# Substitutions in a nanobody against a Rickettsia acetyltransferase family protein

The target is an acetyltransferase family protein from Rickettsia, possibly a single domain of it.

Target sequence: MQPIFTFRVVNFTEKNLSILIADSIGNPTTEKISQVLESYKNTKLHLIGCFIEENLIGIIGIEVLSIQAIIRHISVLKTFRSQGIGKQLILYIISHFTLKKITAETDDSAVNFYRALGFNCEIFEGKYNQRYNCTLHLQ

Starting nanobody (VHH), numbered sequentially along the chain: QVQLAESGGGLVQPGGSLRLSCSASGGNFLFLIMGWYRQAPGKQRELVASISNLNGGTTNYADSVKGRFTISRDNVEKRVYLEMNNLKPEDTAVYYCNAKLQRTDYWGQGTQVTVSS

The predicted pose of the binder on its target:
Amino acid sequence: MQPIFTFRVVNFTEKNLSILIADSIGNPTTEKISQVLESYKNTKLHLIGCFIEENLIGIIGIEVLSIQAIIRHISVLKTFRSQGIGKQLILYIISHFTLKKITAETDDSAVNFYRALGFNCEIFEGKYNQRYNCTLHLQ
Amino acid sequence: QVQLAESGGGLVQPGGSLRLSCSASGGNFLFLIMGWYRQAPGKQRELVASISNLNGGTTNYADSVKGRFTISRDNVEKRVYLEMNNLKPEDTAVYYCNAKLQRTDYWGQGTQVTVSS
């Protein structure tokens, strides 16, 4: 039997939140983490957490623009990776928002995660490395 | 885009058991909420059971079948099952496999279950 996950909007005081934000951005600094958290006060942005026994173990941050969502941040605590939690976070978004598509920008390290979920990922040259624009069509 | 095929219906005596099966093709099975609905003559189609992939299989059951019916899914084979135990004449209906993505429903053709002496 798999552990029971719960999902809810993240309280900005949650333990592990700073670590999870840091894992989801490039070259994290204390100031960048604070700026990310501040941005989620915008009503178009939603920060959803995955919890086990009230402990935050993963996050997904999305920006909702009408019937589209852009994944801005996604991460899972290192010790809980490879247990399908990233997949569960995306399943939650699909179940709780009315969307025609979901997009994400990613790199070589994560592109296969999106492909396994059915995203179509197109390569482009980013500032520092090759990047991918990944799109999942729902309707 | 999603195609569903049911099997396992039939005639059974009260107190008996049946197992319904539904295979899904097309679409992305991972994101589908799978379910069974039933419709008796002269009645509205009603939810019997549903299952999503959240938390390894979050389920919901109609009150009238709780404790007697069990829904499950196999994500590798893209199948959903309904184990029906302690069947009653009131369970007689056409049972439909359902797949839901967002607001879109996909339906099978239905399989008859008849519970009668």

Nothing here is measured in a laboratory: the structures are computed, and each effect is judged from the predicted interface.

## Trial 1: N55D

N55D, in the binder's CDR2, underperforms the starting sequence in silico. Aspartate keeps roughly the shape of asparagine and adds a negative charge, but neither version can be placed reliably on the target, so contacts offer no explanation. The starting sequence remains the working design.

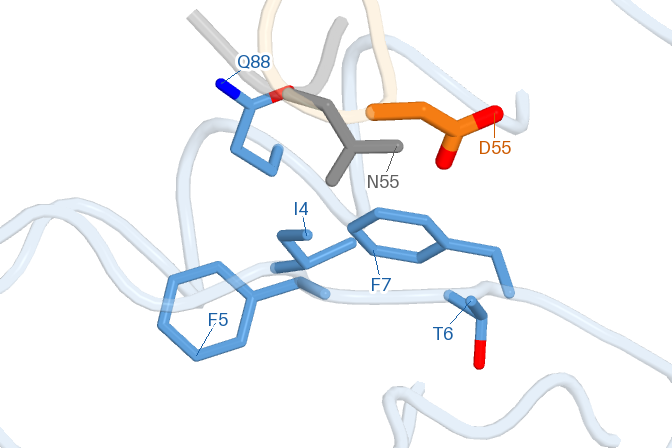
Binder substitution N55D near target F5, F7 and Q88, with the old side chain in gray, the new one in orange and target residues in blue. The close-ups each come from a single predicted structure, whose polar contacts are dashed; the text follows the consensus of the predictions, so the two can differ.

## Trial 2: G56Y

G56Y, at the next CDR2 position, is predicted to stabilize the complex greatly. With glycine, the binding mode is uncertain. Tyrosine lies against target Q2, F5 and Q88 and hydrogen-bonds to the backbone of target Q83. A broad ring tipped with a hydroxyl plausibly provides an anchor that glycine, lacking a side chain, cannot. Y56 enters the working design.

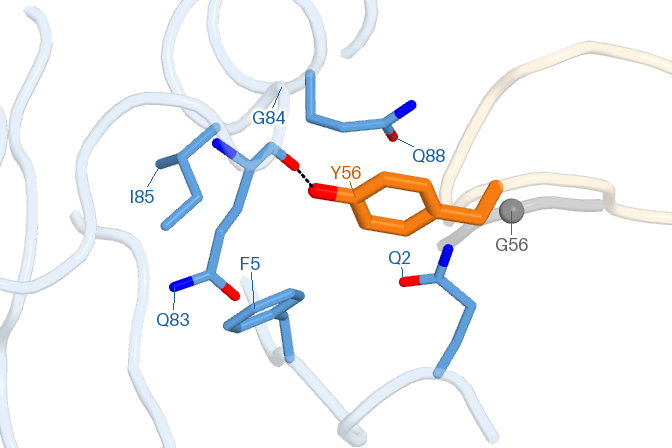
G56Y beside target Q2, F5, Q83 and Q88.

## Trial 3: Q102K

The predicted effect of Q102K, in CDR3, is strongly negative. Glutamine hydrogen-bonds to the target backbone at I94, F97 and L99, where a helix gives way to a loop, and rests against target T98, L99 and L138. Lysine keeps only the bonds to I94 and F97, suggesting that its charged amine fits less well than a neutral amide. Binder L30 and N55 also lose contact with target K87 and F7, respectively. Q102 stays.

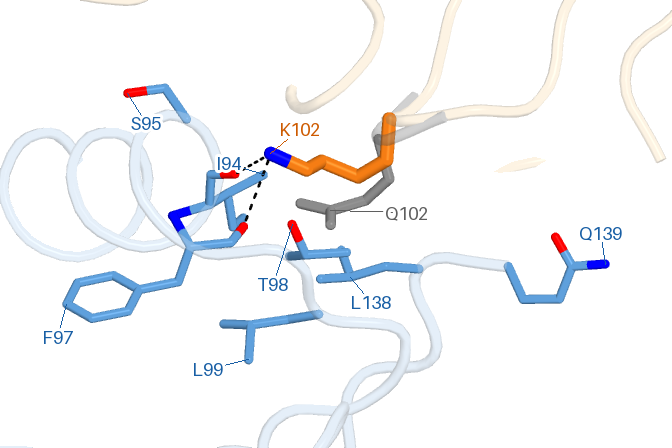
Q102K with target I94, F97, T98, L99 and L138.

## Trial 4: L54I

L54I, in CDR2, is expected to reduce affinity. Leucine sits against L91 and Y92 on a target helix, whereas isoleucine only grazes target Q88, L91 and S95. The two are equally large, but isoleucine branches closer to the backbone, which probably keeps it from settling on this patch. Leucine is retained.

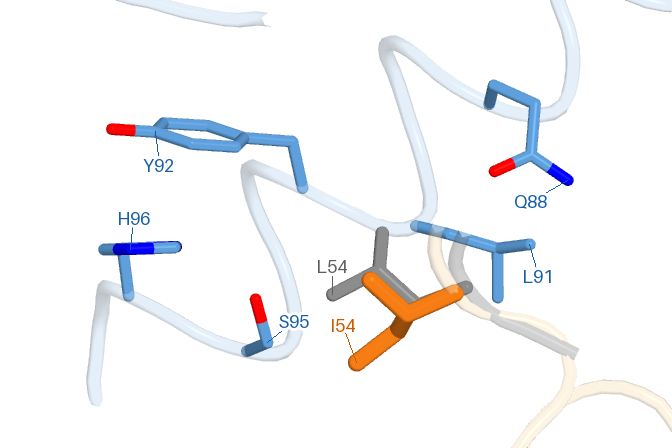
L54I facing target Q88, L91, Y92 and S95.

## Trial 5: L54F

With L54F at the same position, the design underperforms in silico. Phenylalanine preserves the contacts with target L91 and Y92 and reaches target F7. Elsewhere, binder L30 gains target L117, while binder F31 loses target I90 and binder N55 loses target F7. Both replacements are hydrophobic, so leucine's advantage seems to be its shape, and it stays.

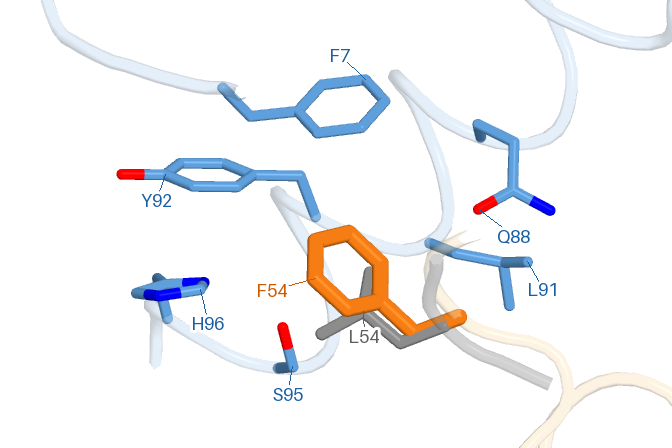
L54F among target F7, L91 and Y92.

## Trial 6: L101K

L101K, in CDR3, is predicted to destabilize the complex severely. Both side chains touch target L138, but lysine brings a charge next to that nonpolar residue, a likely cost. The neighboring binder Q102 also loses its hydrogen bond to the backbone of target F97, and binder L30 and N55 part from target K87 and F7. The working design keeps L101.

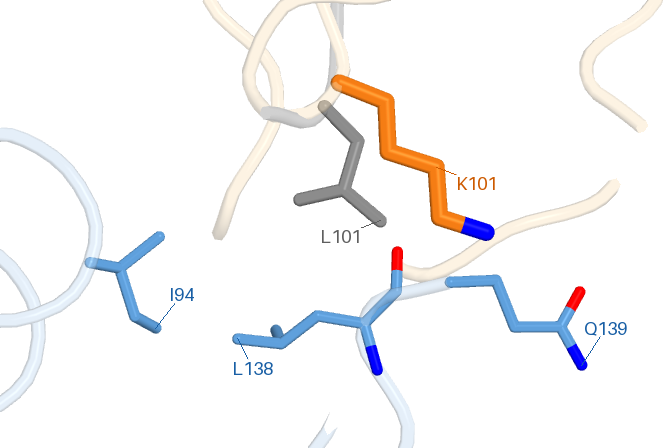
L101K near target I94, L138 and Q139.

## Trial 7: Q102I

A large drop in affinity is expected from Q102I, in CDR3. The isoleucine variant has no dependable modelled position on the target, so its contacts cannot be read. Its hydrocarbon side chain cannot make glutamine's hydrogen bonds to the backbone of target I94, F97 and L99, which is a plausible cause. The substitution is dropped.

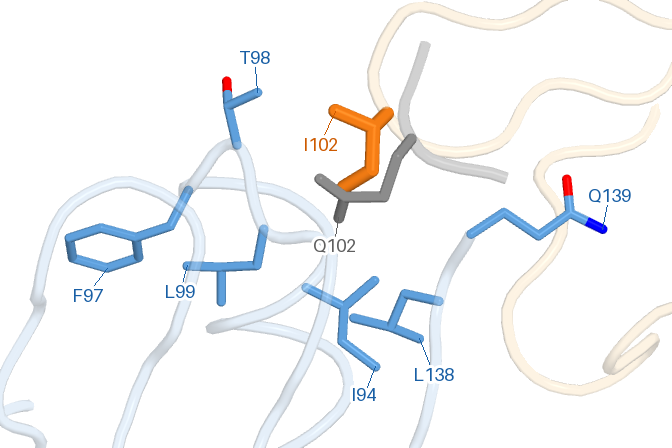
Q102I shown with target I94, F97, T98 and L99.

## Trial 8: N28L

N28L, in CDR1, outperforms the working design in silico. Asparagine hydrogen-bonds to the backbone of target L117; leucine gives up that bond and only brushes target L136, H137 and L138. Binder F31 and N55 also lose their contacts with target I90 and F7. A nonpolar side chain may suit the nearby target leucines, but these contacts do not account for the gain. L28 is carried forward alongside Y56.

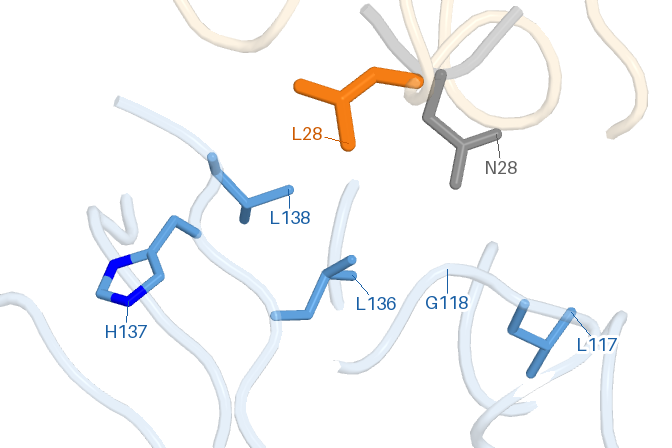
N28L near target L117, L136, H137 and L138.

## Trial 9: L28I

For L28I, at the same CDR1 position, the predicted effect is negative. Isoleucine makes firmer contact with target L138 than leucine does, and binder L30 and Y56 gain contacts with target L117 and Q83. Binder Q102, however, no longer rests against target L99. The contacts give no clear reason for the result, and closer packing alone is evidently a poor guide here. L28 remains.

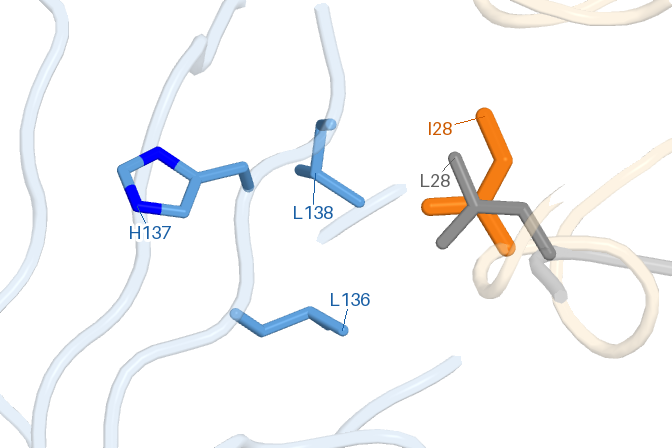
L28I beside target L136, H137 and L138.

## Trial 10: Y56V

Y56V, in CDR2, is expected to reduce affinity sharply. In the current working design, tyrosine lies against target F5, G84 and Q88 and hydrogen-bonds to the backbone of target Q83 and I85, while its own backbone bonds to target Q88. Valine touches only target Q2. Binder L28 gains contact with target L138, and binder N55 a bond to the backbone of target F5, but these apparently cannot compensate. Like glycine, valine lacks the reach and hydroxyl that the site seems to reward. Y56 is kept.

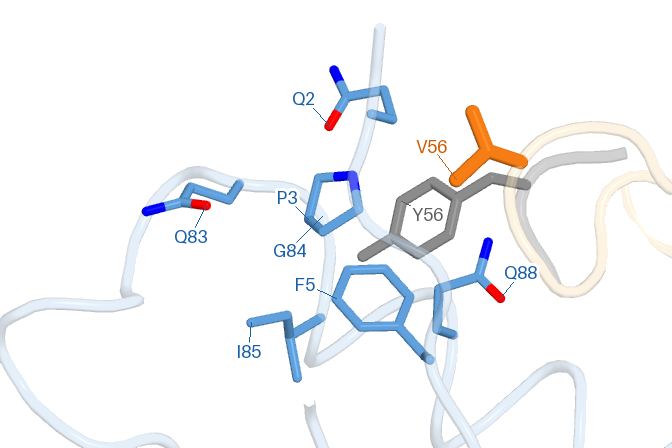
Y56V with target Q2, F5, Q83, G84, I85 and Q88.

## Trial 11: Q102R

In silico, the CDR3 substitution Q102R underperforms by a wide margin. Arginine keeps the contact and backbone hydrogen bond with target L99, but loses glutamine's bonds to target I94 and F97 and its contact with target T98. Binder L30 gains target L117. Arginine has hydrogen-bond donors to spare, so the difficulty probably lies in its length, geometry or charge. Glutamine stays.

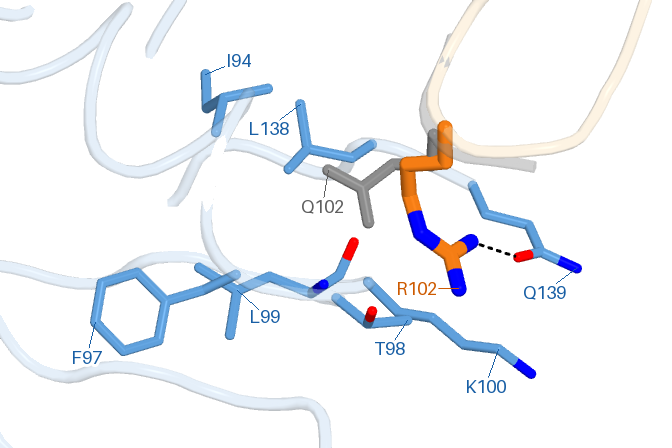
Q102R near target I94, F97, T98 and L99.

## Trial 12: Q102H

Q102H is predicted to destabilize the complex, though less than the earlier replacements at this CDR3 position. Histidine lies against target I94 and T98 and, of glutamine's three hydrogen bonds, keeps only the one to the backbone of target L99. Binder L28 and L30 gain contacts with target L138 and L117. A compact, mostly neutral polar ring may be a partial stand-in for the amide. The working design is unchanged.

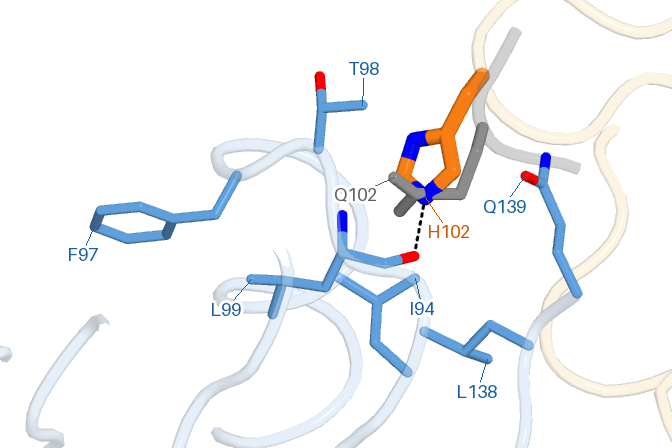
Q102H alongside target I94, F97, T98 and L99.

## Trial 13: N55V

N55V, in CDR2, has a strongly negative predicted effect. Valine preserves the hydrogen bond from this position's backbone to target Q88 and even adds packing against that residue. Next door, however, binder Y56 loses its contact with target F5 and its hydrogen bonds to target Q83 and Q88. Asparagine may support a loop shape that presents the tyrosine well, although the earlier aspartate trial, run without Y56, cannot test this. N55 is retained.

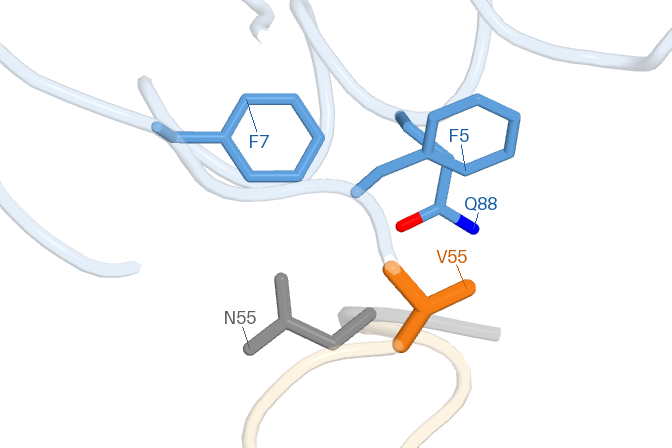
N55V near target F5, F7 and Q88.

## Trial 14: F31N

The CDR1 substitution F31N is expected to reduce affinity greatly. Phenylalanine sits among target L91, I94, L117 and L136, a hydrophobic cluster drawn from helices and a strand. With asparagine, the binder's placement becomes uncertain. A small polar side chain presumably cannot cover this surface as an aromatic ring does, and it is not adopted.

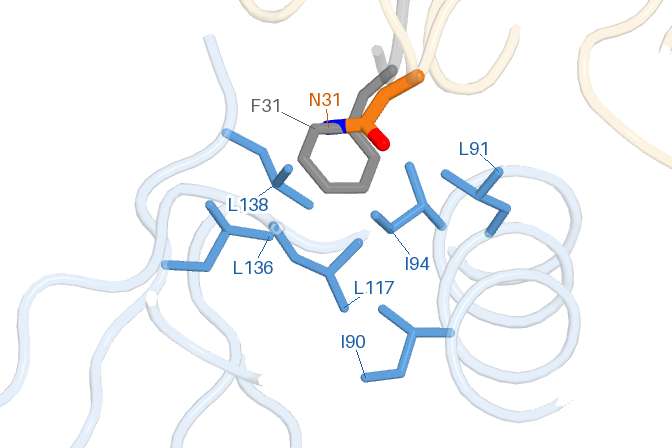
F31N among target L91, I94, L117 and L136.

## Trial 15: Q102F

With Q102F in CDR3, the complex is predicted to be much less stable. Phenylalanine touches only target T98 and forms none of glutamine's three hydrogen bonds to the target backbone. Added contacts from binder L28 to target L138 and from binder Y56 to target Q83 do not offset the loss. As with isoleucine, nonpolar bulk appears to be a poor exchange for well-placed hydrogen bonds. Q102 remains.

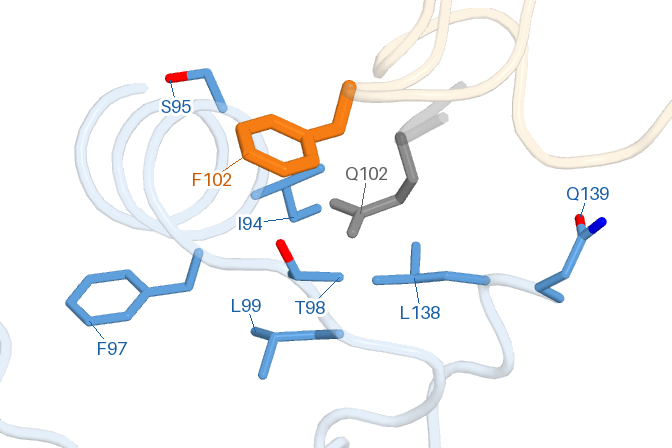
Q102F beside target I94, F97, T98 and L99.

## Trial 16: F31Y

F31Y, in CDR1, is expected to enhance affinity. Tyrosine keeps phenylalanine's contacts with target L91, I94 and L136, and trades packing against target L117 for a hydrogen bond to that residue's backbone. Binder L30 now takes up the packing against target L117. The likely benefit is that the ring still covers the hydrophobic cluster while the hydroxyl finds a polar partner at its edge. Y31 joins the working design.

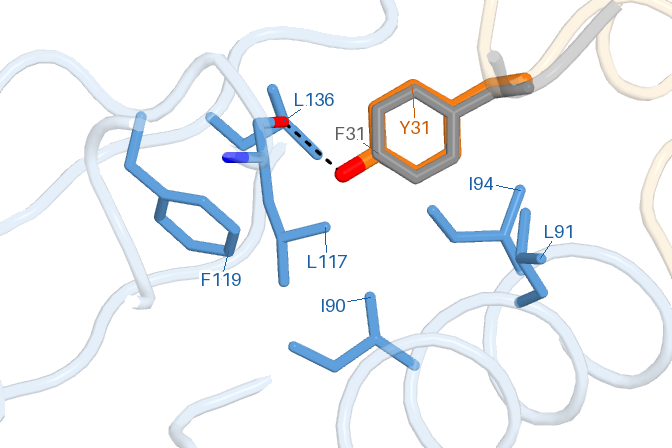
F31Y with target L91, I94, L117 and L136.

## The final design

The best design carries N28L, F31Y and G56Y. It far outperforms the starting sequence in silico, and its interface is predicted with confidence.

Final sequence: QVQLAESGGGLVQPGGSLRLSCSASGGLFLYLIMGWYRQAPGKQRELVASISNLNYGTTNYADSVKGRFTISRDNVEKRVYLEMNNLKPEDTAVYYCNAKLQRTDYWGQGTQVTVSS

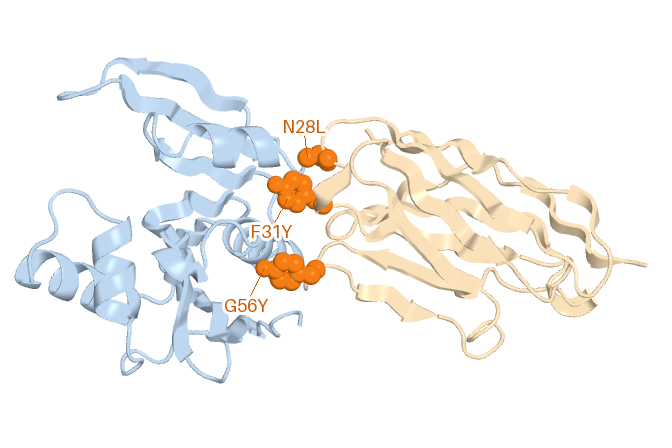
The whole final complex, with the target in pale blue, the binder in pale orange and the side chains at substituted positions 28, 31 and 56 as orange spheres.

## What this target wants from a binder

The predictions favor three anchors, one from each CDR, that combine packing with hydrogen bonds to the target backbone. Binder position 31 needs an aromatic ring against target L91, I94 and L136, preferably tyrosine, which also bonds to target L117. Binder position 56 favors tyrosine, lying against target F5, G84 and Q88 and bonding to target Q83. Binder position 102 favors glutamine, the only residue tried that bonds to target I94, F97 and L99 together.

Around these anchors, the modelled interface relies on leucines: binder L54 against target L91 and Y92, and binder L28 and L101 against target L138. Binder L30 touches target K87 and L117, and the backbones of binder N53, N55 and Y56 bond to target Q88, although positions 30 and 53 are untested.

The predictions argue against small side chains at binder positions 31 and 56, positive charge at 101 and 102, and nonpolar or ring-shaped replacements for Q102. They also disfavor isoleucine at 28 and 54, phenylalanine at 54, and valine or aspartate at 55. An added contact is no assurance of better predicted binding, especially when a neighboring anchor loses its hydrogen bonds.